Q: What is the target?

A: It is ribosome-binding factor A from Strongyloides, or possibly one domain of it. The site is a largely helical surface with hydrophobic side chains flanked by charged ones.

Q: The target sequence is: MNYNIEVEKKLKRNLTKFKHIIDGIVQDIVYKEINNIVMYKKVNSTSDISDILKPYVIELSLLVEKRNNIDFKNISFIELSELEFQKEILRQLIITLRNKLGNLYIETLNVEKNDNLLKQSKSNKTSILKHLKKILFH

The starting design, an 82-residue minibinder, is: MRLSGRRFLILFYVMVSEDLEERAEKAAKSNPEIAEEFRRALYLFSDKVRDILSRNLSDEEIFAELRKLKKEFAEFQRRRRR

Predicted starting complex, target first:
């Protein structure tokens, strides 16, 4: 295809026009990842956050490289559009998921701090109830 | 009950629909037969997307159908490149 300013304008318009679909995809993936963490993993450090994000960051890097090396003579507008939507989905996913994982990590630290304060001032029965609440939330 | 497959299918459909409608509009005065071919293609892809959505498929099944649709549309584009 002939890549020009009109193609670029159409891509930008379509990214805006279909943003609600992109947002839905991002939220579906975020929901799946958060549920996996609740069921199978814990976020105990910033390293855990980095590990969860890593496959998405790698995929985005691959798509950026693919975009930079496009032979426009051999690509259709739809194929270019799909690549640009995939890149935008991953960008929004990484931002959104990083923020939610960060909030989960901060919440985990606050629960542990409050638990330690209660241990200093309360009986073992109170400590057991706090541990049960901690398990149920995480 | 995750709908990621359905959303990716809809995203592909709206991109294709936008392109086919624009091509049909551009061809309408100068080549009405080509404009009608683009409209027929839109109807065919729309019917296929509705059929896929009606079948209550899993995400994996929807991605398989989407790959088939992408292949079919690429063949349509190749035939219309000239």
């Amino acid at each position: 295809m002939n890549y020009n300013i009109e193609v670029e304008k159409k891509l930008k318009r379509n990214l805006t026009k279909f943003k609600h679909i992109i947002d839905g995809i991002v939220q579906d993936i975020v929901y799946k990842e958060i549920n996996n963490i609740v069921m199978y993993k814990k976020v105990n450090s910033t390293s855990d956050i980095s590990d969860i994000l890593k496959p998405y960051v790698i995929e985005l890097s691959l798509l950026v490289e693919k975009r930079n090396n496009i032979d426009f003579k051999n690509i259709s507008f739809i194929e270019l559009s799909e690549l640009e939507f995939q890149k935008e989905i991953l960008r929004q996913l990484i931002i959104t998921l990083r923020n939610k994982l960060g909030n989960l990590y901060i919440e985990t630290l606050n629960v542990e701090k409050n638990d330690n304060l209660l241990k200093q001032s309360k009986s073992n029965k109170t400590s057991i109830l706090k541990h049960l609440k901690k398990i149920l939330f995480h | 009950m995750r709908l990621s497959g359905r959303r990716f299918l809809i995203l592909f459909y709206v991109m294709v629909s936008e392109d086919l409608e624009e091509r049909a509009e551009k061809a309408a005065k100068s080549n009405p037969e080509i404009a009608e071919e683009f409209r027929r293609a839109l109807y065919l892809f729309s019917d296929k997307v509705r059929d896929i959505l009606s079948r209550n498929l899993s995400d994996e099944e929807i991605f398989a159908e989407l790959r088939k649709l992408k292949k079919e549309f690429a063949e349509f584009q190749r035939r219309r490149r000239r």

How do they meet?

A: All structures and binding outcomes here are computed, not measured. On binder helix 1, Phe8, Leu11, Val14 and Met15 cover target Phe18, Ile21, Ile25, Phe85 and Ile89, with salt bridges at either end. From helix 3, binder Lys70 and Phe73 reach target Glu82 and Ile78, respectively.

Q: Is the mutant with L3F, S4Q, L11M and V14L predicted to be better, worse or tied?

A: Worse, so the start remains the running best. Binder Leu11 and Val14 normally sit against target Ile21 and its aromatic neighbours, while binder Leu3 and Ser4 only graze the surface. The mutant has no reliable placement, and no single mutation can be blamed.

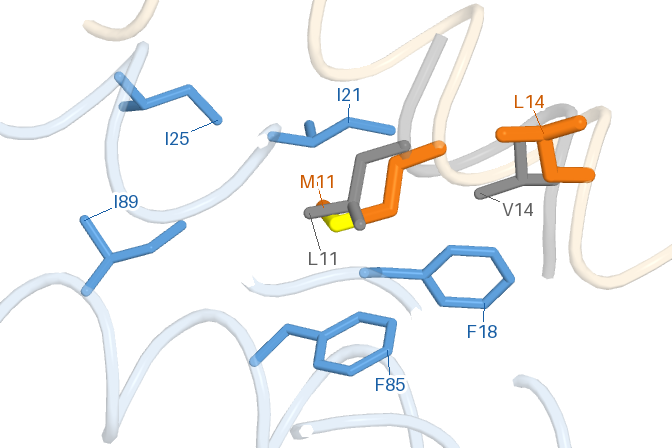
L11M and V14L near target Phe18, Ile21 and Phe85, with old side chains gray, new ones orange and target residues blue. Dashes in these pictures mark polar contacts in a single prediction; the text counts only contacts that most of the models share.

Q: Which way does predicted affinity move with F12T, D19F and Q77M?

A: Sharply downward. Binder Phe12, which lies against target Glu82, shrinks, and binder Asp19 gives up the charge that pairs with target Lys10. Binder Gln77 has little contact to lose. Where the replacements sit is uncertain.

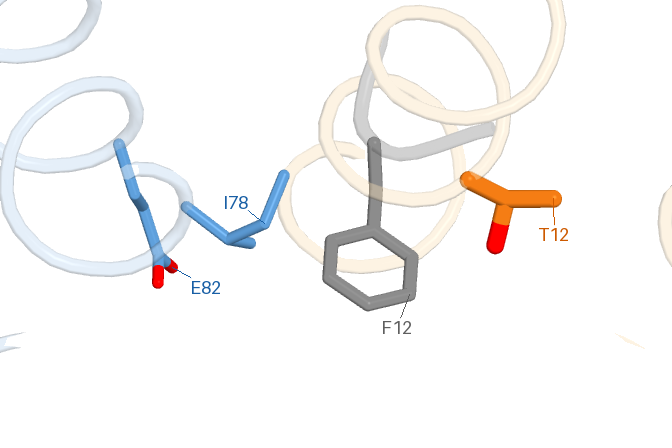
F12T beside target Ile78 and Glu82.

Q: Do L3R, L11A, M15R and V16I weaken or strengthen modelled binding?

A: They weaken it greatly, leaving no dependable complex. Binder Leu3 and Val16 are marginal contacts, but Leu11 and Met15 both meet target Phe85. Truncating one and charging the other probably spoils the hydrophobic centre.

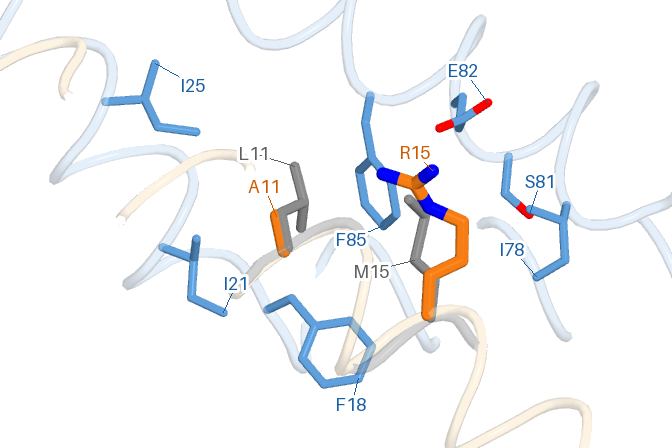
M15R and L11A, overlaid on the earlier pose, near target Ile21, Glu82 and Phe85.

Q: In what direction, if any, would S4T, M15H, E18K and E22K move binding?

A: Far downward, by prediction. Binder Glu18 pairs with target Arg13 and Lys17, and binder Glu22 with target Lys10, so lysines would face like charges. Histidine also makes binder position 15 more polar. Both explanations are inferences, since the mutant's position is unresolved.

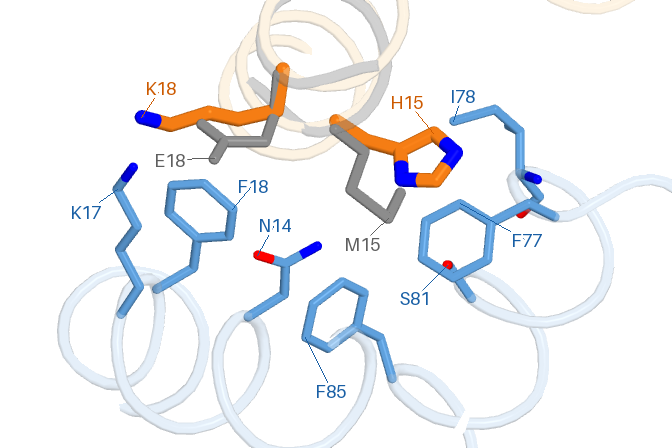
M15H and E18K, overlaid on the earlier pose, near target Lys17, Phe18 and Phe85.

Q: How does D19H alone rate: better, worse or a tie?

A: Worse in the prediction. Binder Asp19 forms a salt bridge with target Lys10 and touches target Ile78. A mostly neutral histidine would give up that pairing, which may matter in this design, though its own contacts cannot be read reliably.

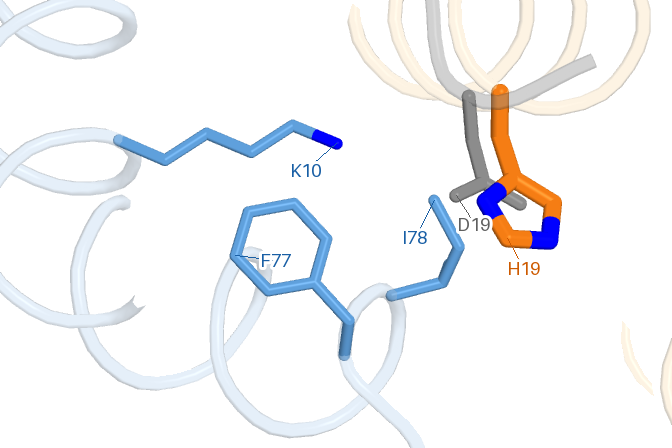
D19H with target Lys10, Phe77 and Ile78.

Q: Where does computed affinity go with R2K, E22M, K70F and F73I?

A: Steeply down, with no clear docking. Binder Arg2 has no regular partner, but the other mutations remove the charges facing target Lys10 and Glu82 and the ring against target Ile78. Any of these losses could contribute.

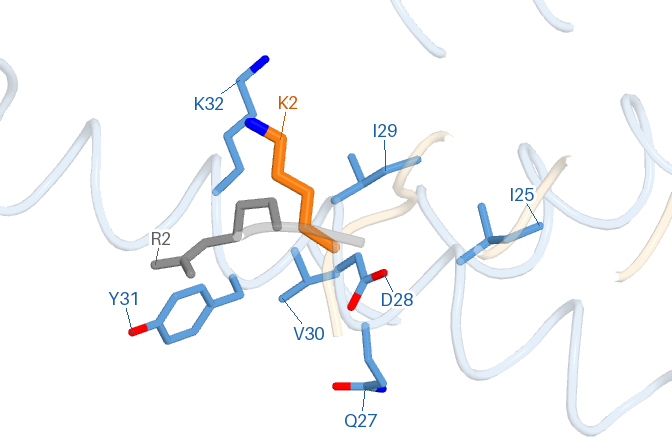
R2K, overlaid on the earlier pose, near target Asp28, Ile29 and Lys32.

Q: Are E18P and E22M expected to strengthen or weaken binding?

A: To weaken it severely. Both remove acids that pair with the target's basic patch of Lys10, Arg13 and Lys17. Proline also lacks the backbone hydrogen a helix uses and may distort binder helix 1, although no trustworthy complex shows this.

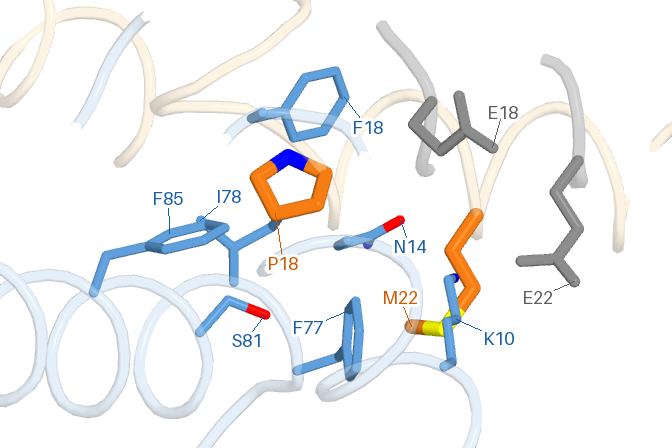
E18P and E22M, overlaid on the earlier pose, near target Lys10, Asn14 and Phe18.

Q: Which way, if at all, would R2N, E18V, K70L and Q77I shift predicted binding?

A: A long way down, and the binding mode becomes unclear. Binder Arg2 and Gln77 contribute little contact. The likelier cost is that valine and leucine cannot replace the salt bridges of binder Glu18 and Lys70.

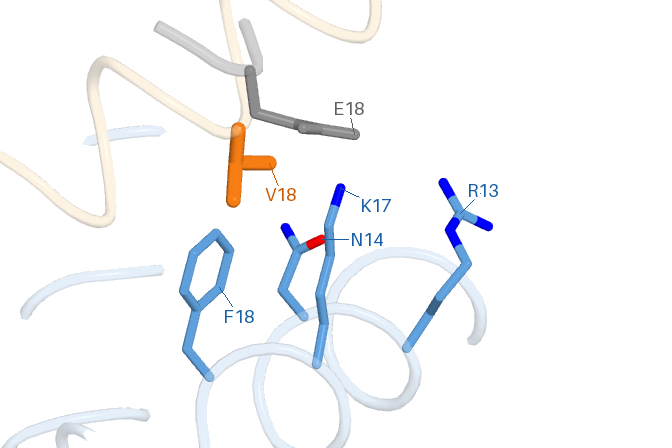
E18V near target Arg13, Asn14, Lys17 and Phe18.

Q: Is K70Y better, worse or level?

A: Far worse, as modelled. Binder Lys70 lies along target Glu82 and complements its charge. Tyrosine is neutral and bulkier, and the mutant finds no convincing fit, suggesting that this salt bridge matters. The start is still the running best.

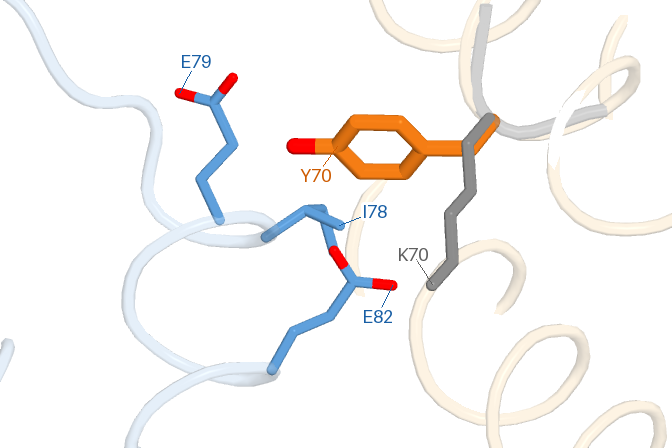
K70Y, overlaid on the earlier pose, near target Ile78, Glu79 and Glu82.

Q: Which direction does predicted affinity take with M1F and M15L?

A: Strongly upward, and both mutations enter the running best. Binder Met1 has no stable contact, whereas Phe1 reaches from the terminal loop to target Ile29, Gln86, Ile89 and Leu90. Binder Leu15 keeps methionine's contacts with target Ser81 and Phe85 and trades Glu82 for Phe18. Binder Leu3 and Ser4 also settle against target Lys32 and Ile25, respectively. Extra hydrophobic burial is a plausible cause, but the credit cannot be divided.

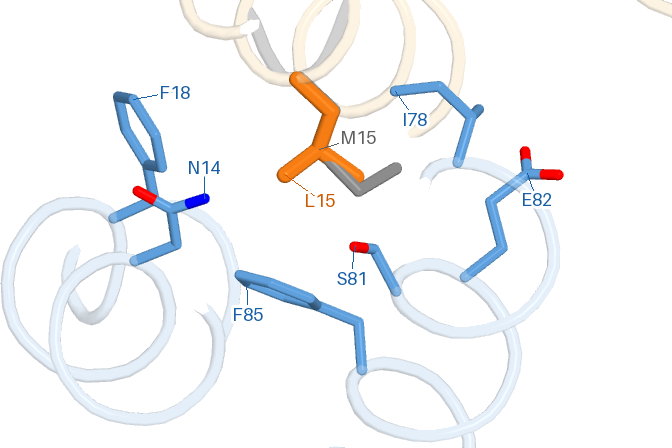
M15L among target Phe18, Ser81, Glu82 and Phe85.

Q: Does L15K weaken or strengthen computed binding?

A: It weakens it greatly. Binder Leu15 nestles against target Phe18 and Phe85, where a lysine would probably bury its charge at considerable cost. The mutant cannot be placed with confidence, and leucine stays.

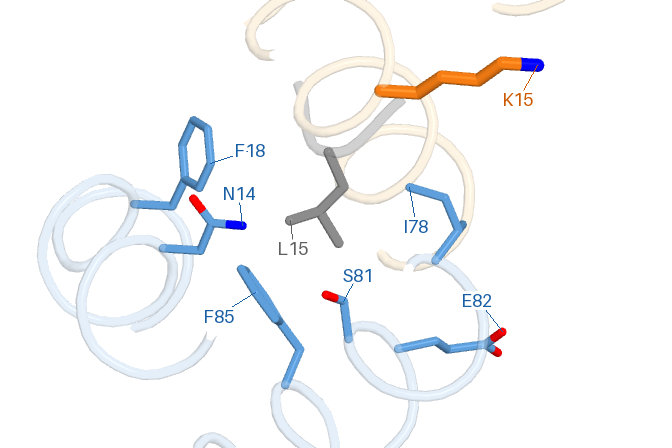
L15K among target Phe18, Ser81 and Phe85.

Q: In what direction, if any, would L11Y move binding?

A: Upward in the prediction, making a new running best. Binder Leu11 touches target Ile21 and Phe85. Tyrosine meets target Phe18, Glu82 and Phe85 and hydrogen-bonds to the backbone of Ser81, so a ring with a polar tip seems to suit this spot. Nearby, target Phe85 gains binder Phe8 as a partner and loses binder Leu15.

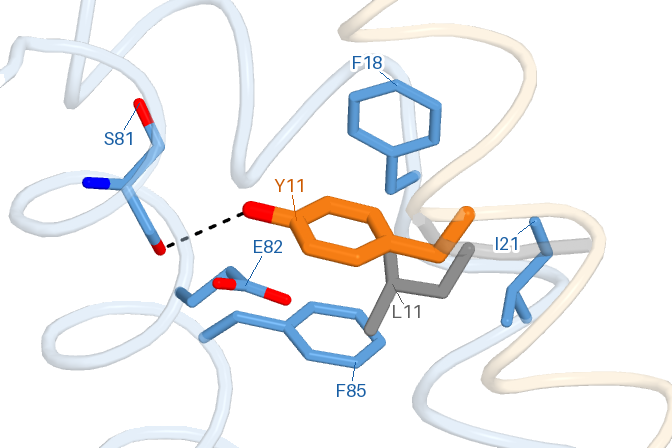
L11Y with target Phe18, Ser81, Glu82 and Phe85.

Q: Does I34A come out better, worse or tied?

A: It is predicted to be far worse. Neither isoleucine nor alanine at this position in binder helix 2 steadily contacts the target, so the interface does not explain it. Isoleucine may support the binder's own fold.

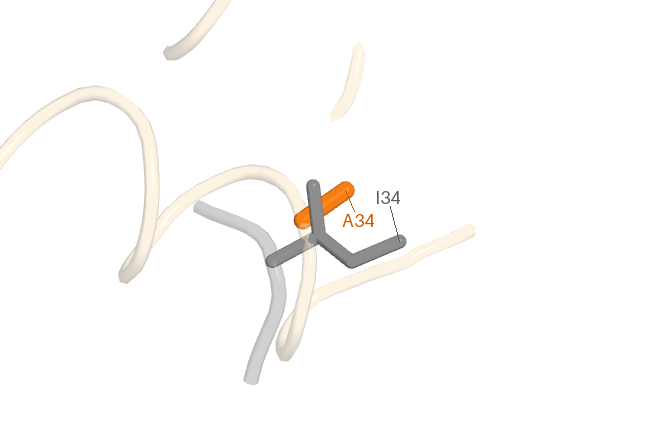
I34A, with no target residue near enough to draw.

Q: Which way does modelled affinity move with Q77E?

A: Downward. Gln77, on binder helix 3, has no lasting target contact, and glutamate only brushes target Ser76. The contacts offer no clear reason.

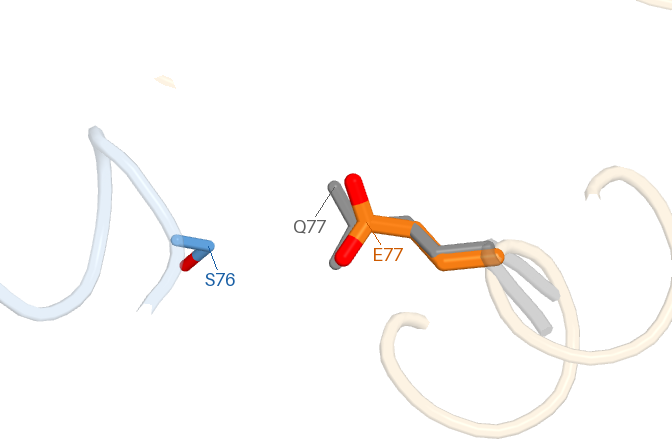
Q77E near target Ser76.

Q: Do Y11I, E18N and Q77E together weaken or strengthen binding?

A: They strengthen predicted binding, and all join the running best. Binder Ile11 gives up tyrosine's hydrogen bond and its contact with target Phe18, keeps target Glu82 and Phe85, and adds Ile25. Binder Asn18 replaces a salt bridge to target Lys17 with hydrogen bonds to Asn14 and Lys17, and rests on target Phe18.

The binder also shifts, taking its Phe1 from target Ile29, Gln86 and Ile89 to Pro55, Tyr56 and Glu59. Binder Glu77 has no steady partner and is unfavorable alone, so the gain may come from the other mutations and the shift.

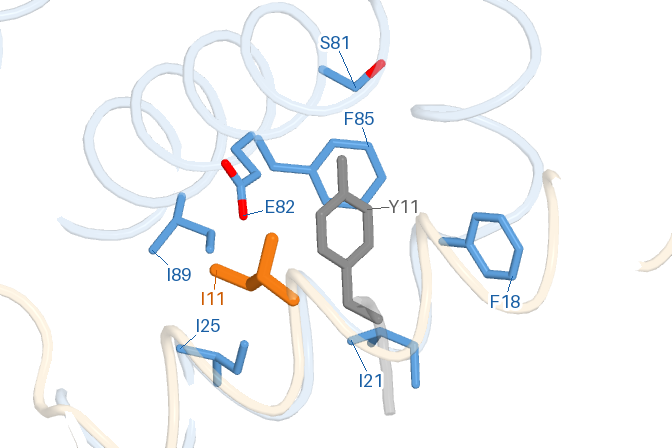
Y11I with target Ile25, Glu82 and Phe85.

Q: Where, if anywhere, would F8Y and F12M take computed binding?

A: Downward. Binder Tyr8 keeps phenylalanine's contact with target Gln86 and adds a hydrogen bond to it, but binder Met12 hardly reaches target Ile78, which Phe12 covers. The lost packing may outweigh the new bond.

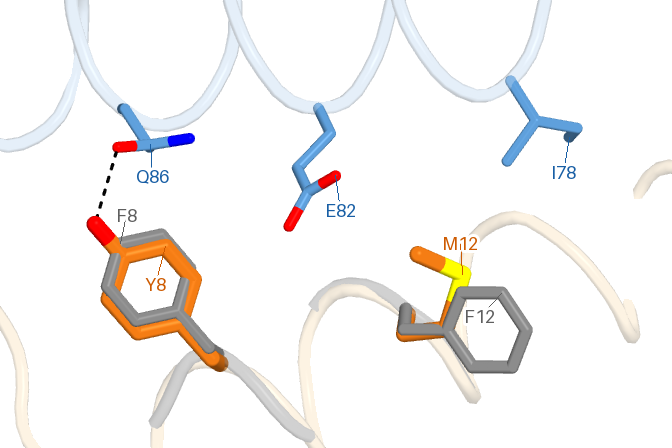
F8Y and F12M near target Ile78, Glu82 and Gln86.

Q: Better, worse or a tie for R23L?

A: Worse, by prediction. Neither side chain at this helix 1 position engages the target. Elsewhere, binder Phe8 gains target Glu82 and binder Val16 loses target Ile78, but these changes give no clear explanation.

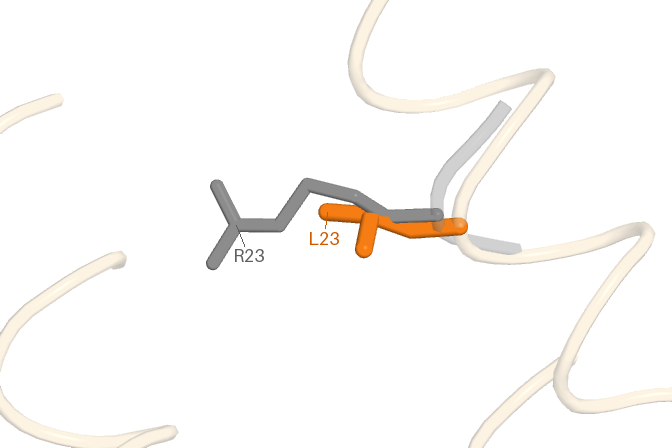
R23L, with no target residue within drawing range.

Q: Which direction does affinity move with R7S, F12H, D19H and E22D?

A: Upward, as modelled, and this mutant becomes the running best. Binder Ser7 keeps target Ile25 and loses arginine's contacts with target Ile29 and Asp28, but it also removes a positive charge near target Lys32. Binder His12 hydrogen-bonds to target Glu82, while binder His19 takes over from Phe12 against target Ile78. Binder Leu3 gains target Gln86 and Leu90.

The salt bridges of binder Asp19 and Glu22 disappear, and Asp22 finds no regular partner. Less repulsion and the new contacts may compensate. D19H is unfavorable alone in the starting design, so its effect may depend on its neighbours.

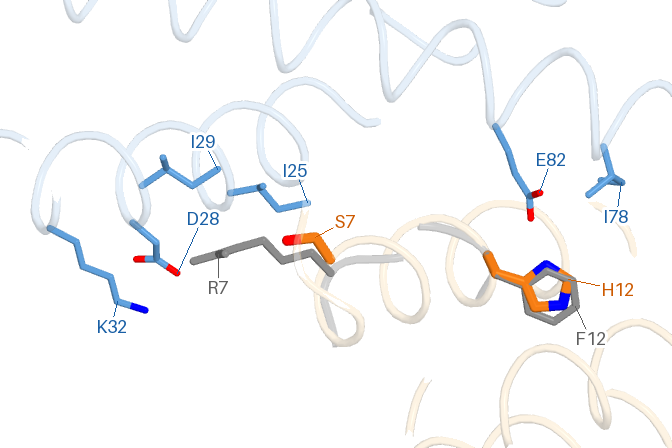
R7S and F12H with target Ile25, Asp28, Lys32, Ile78 and Glu82.

Q: Does L3R strengthen or weaken predicted binding?

A: It weakens it, so leucine stays. Binder Leu3 lies against target Gln86 and Leu90, while arginine holds no consistent contact. Binder Phe1 also rearranges, gaining a backbone hydrogen bond to target Glu59 but losing target Pro55 and Leu93. Leucine probably helps seat the whole loop.

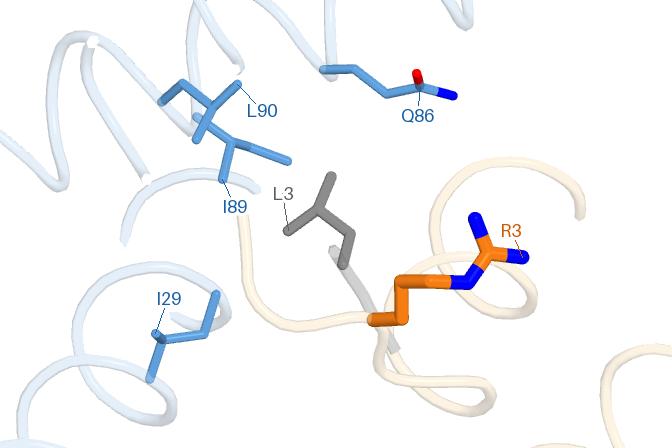
L3R near target Ile29, Gln86, Ile89 and Leu90.

Q: Which design is best overall?

A: The one carrying M1F, R7S, L11I, F12H, M15L, E18N, D19H, E22D and Q77E. It is predicted to bind far better than the start, with a confidently modelled interface.

Its sequence is: FRLSGRSFLIIHYVLVSNHLEDRAEKAAKSNPEIAEEFRRALYLFSDKVRDILSRNLSDEEIFAELRKLKKEFAEFERRRRR

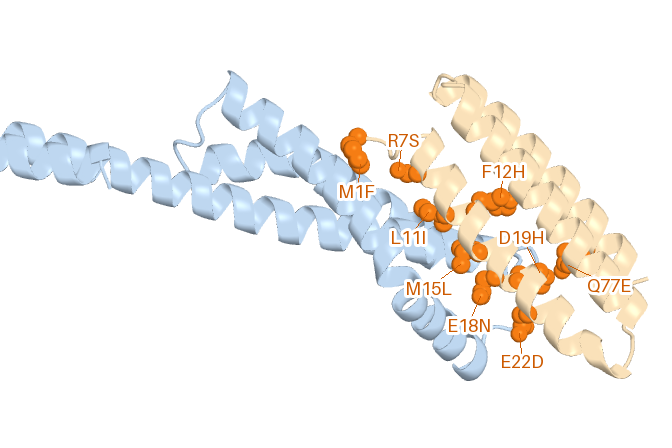
The final complex, with the target pale blue, the binder pale orange and side chains that differ from the start as orange spheres.

Q: What does this target want from a binder?

A: The predictions favor a hydrophobic centre on binder helix 1, where Ile11, Val14 and Leu15 cover target Phe18, Ile21, Phe85 and Ile89. Tyrosine also suits binder position 11. They favor a hydrophobic terminal loop too, with binder Phe1 among target Ile29, Pro55, Tyr56 and Leu93, and binder Leu3 on target Leu90.

Around that centre, they favor matched polar groups: binder Asn18 for target Lys17, and binder His12 and Lys70 for target Glu82. Binder His19 and Phe73 place rings against target Ile78, binder Phe8 covers target Gln86, and the small binder Ser7 fits beside target Ile25. Many of these residues arrive in groups, so their individual worth is uncertain.

The predictions disfavor positive charge at binder positions 3 and 15, replacing binder Lys70 with an aromatic or hydrophobic residue, and combinations that put lysine, proline or valine at binder position 18. They also favor keeping binder Arg23 and Ile34, even though neither steadily touches the target.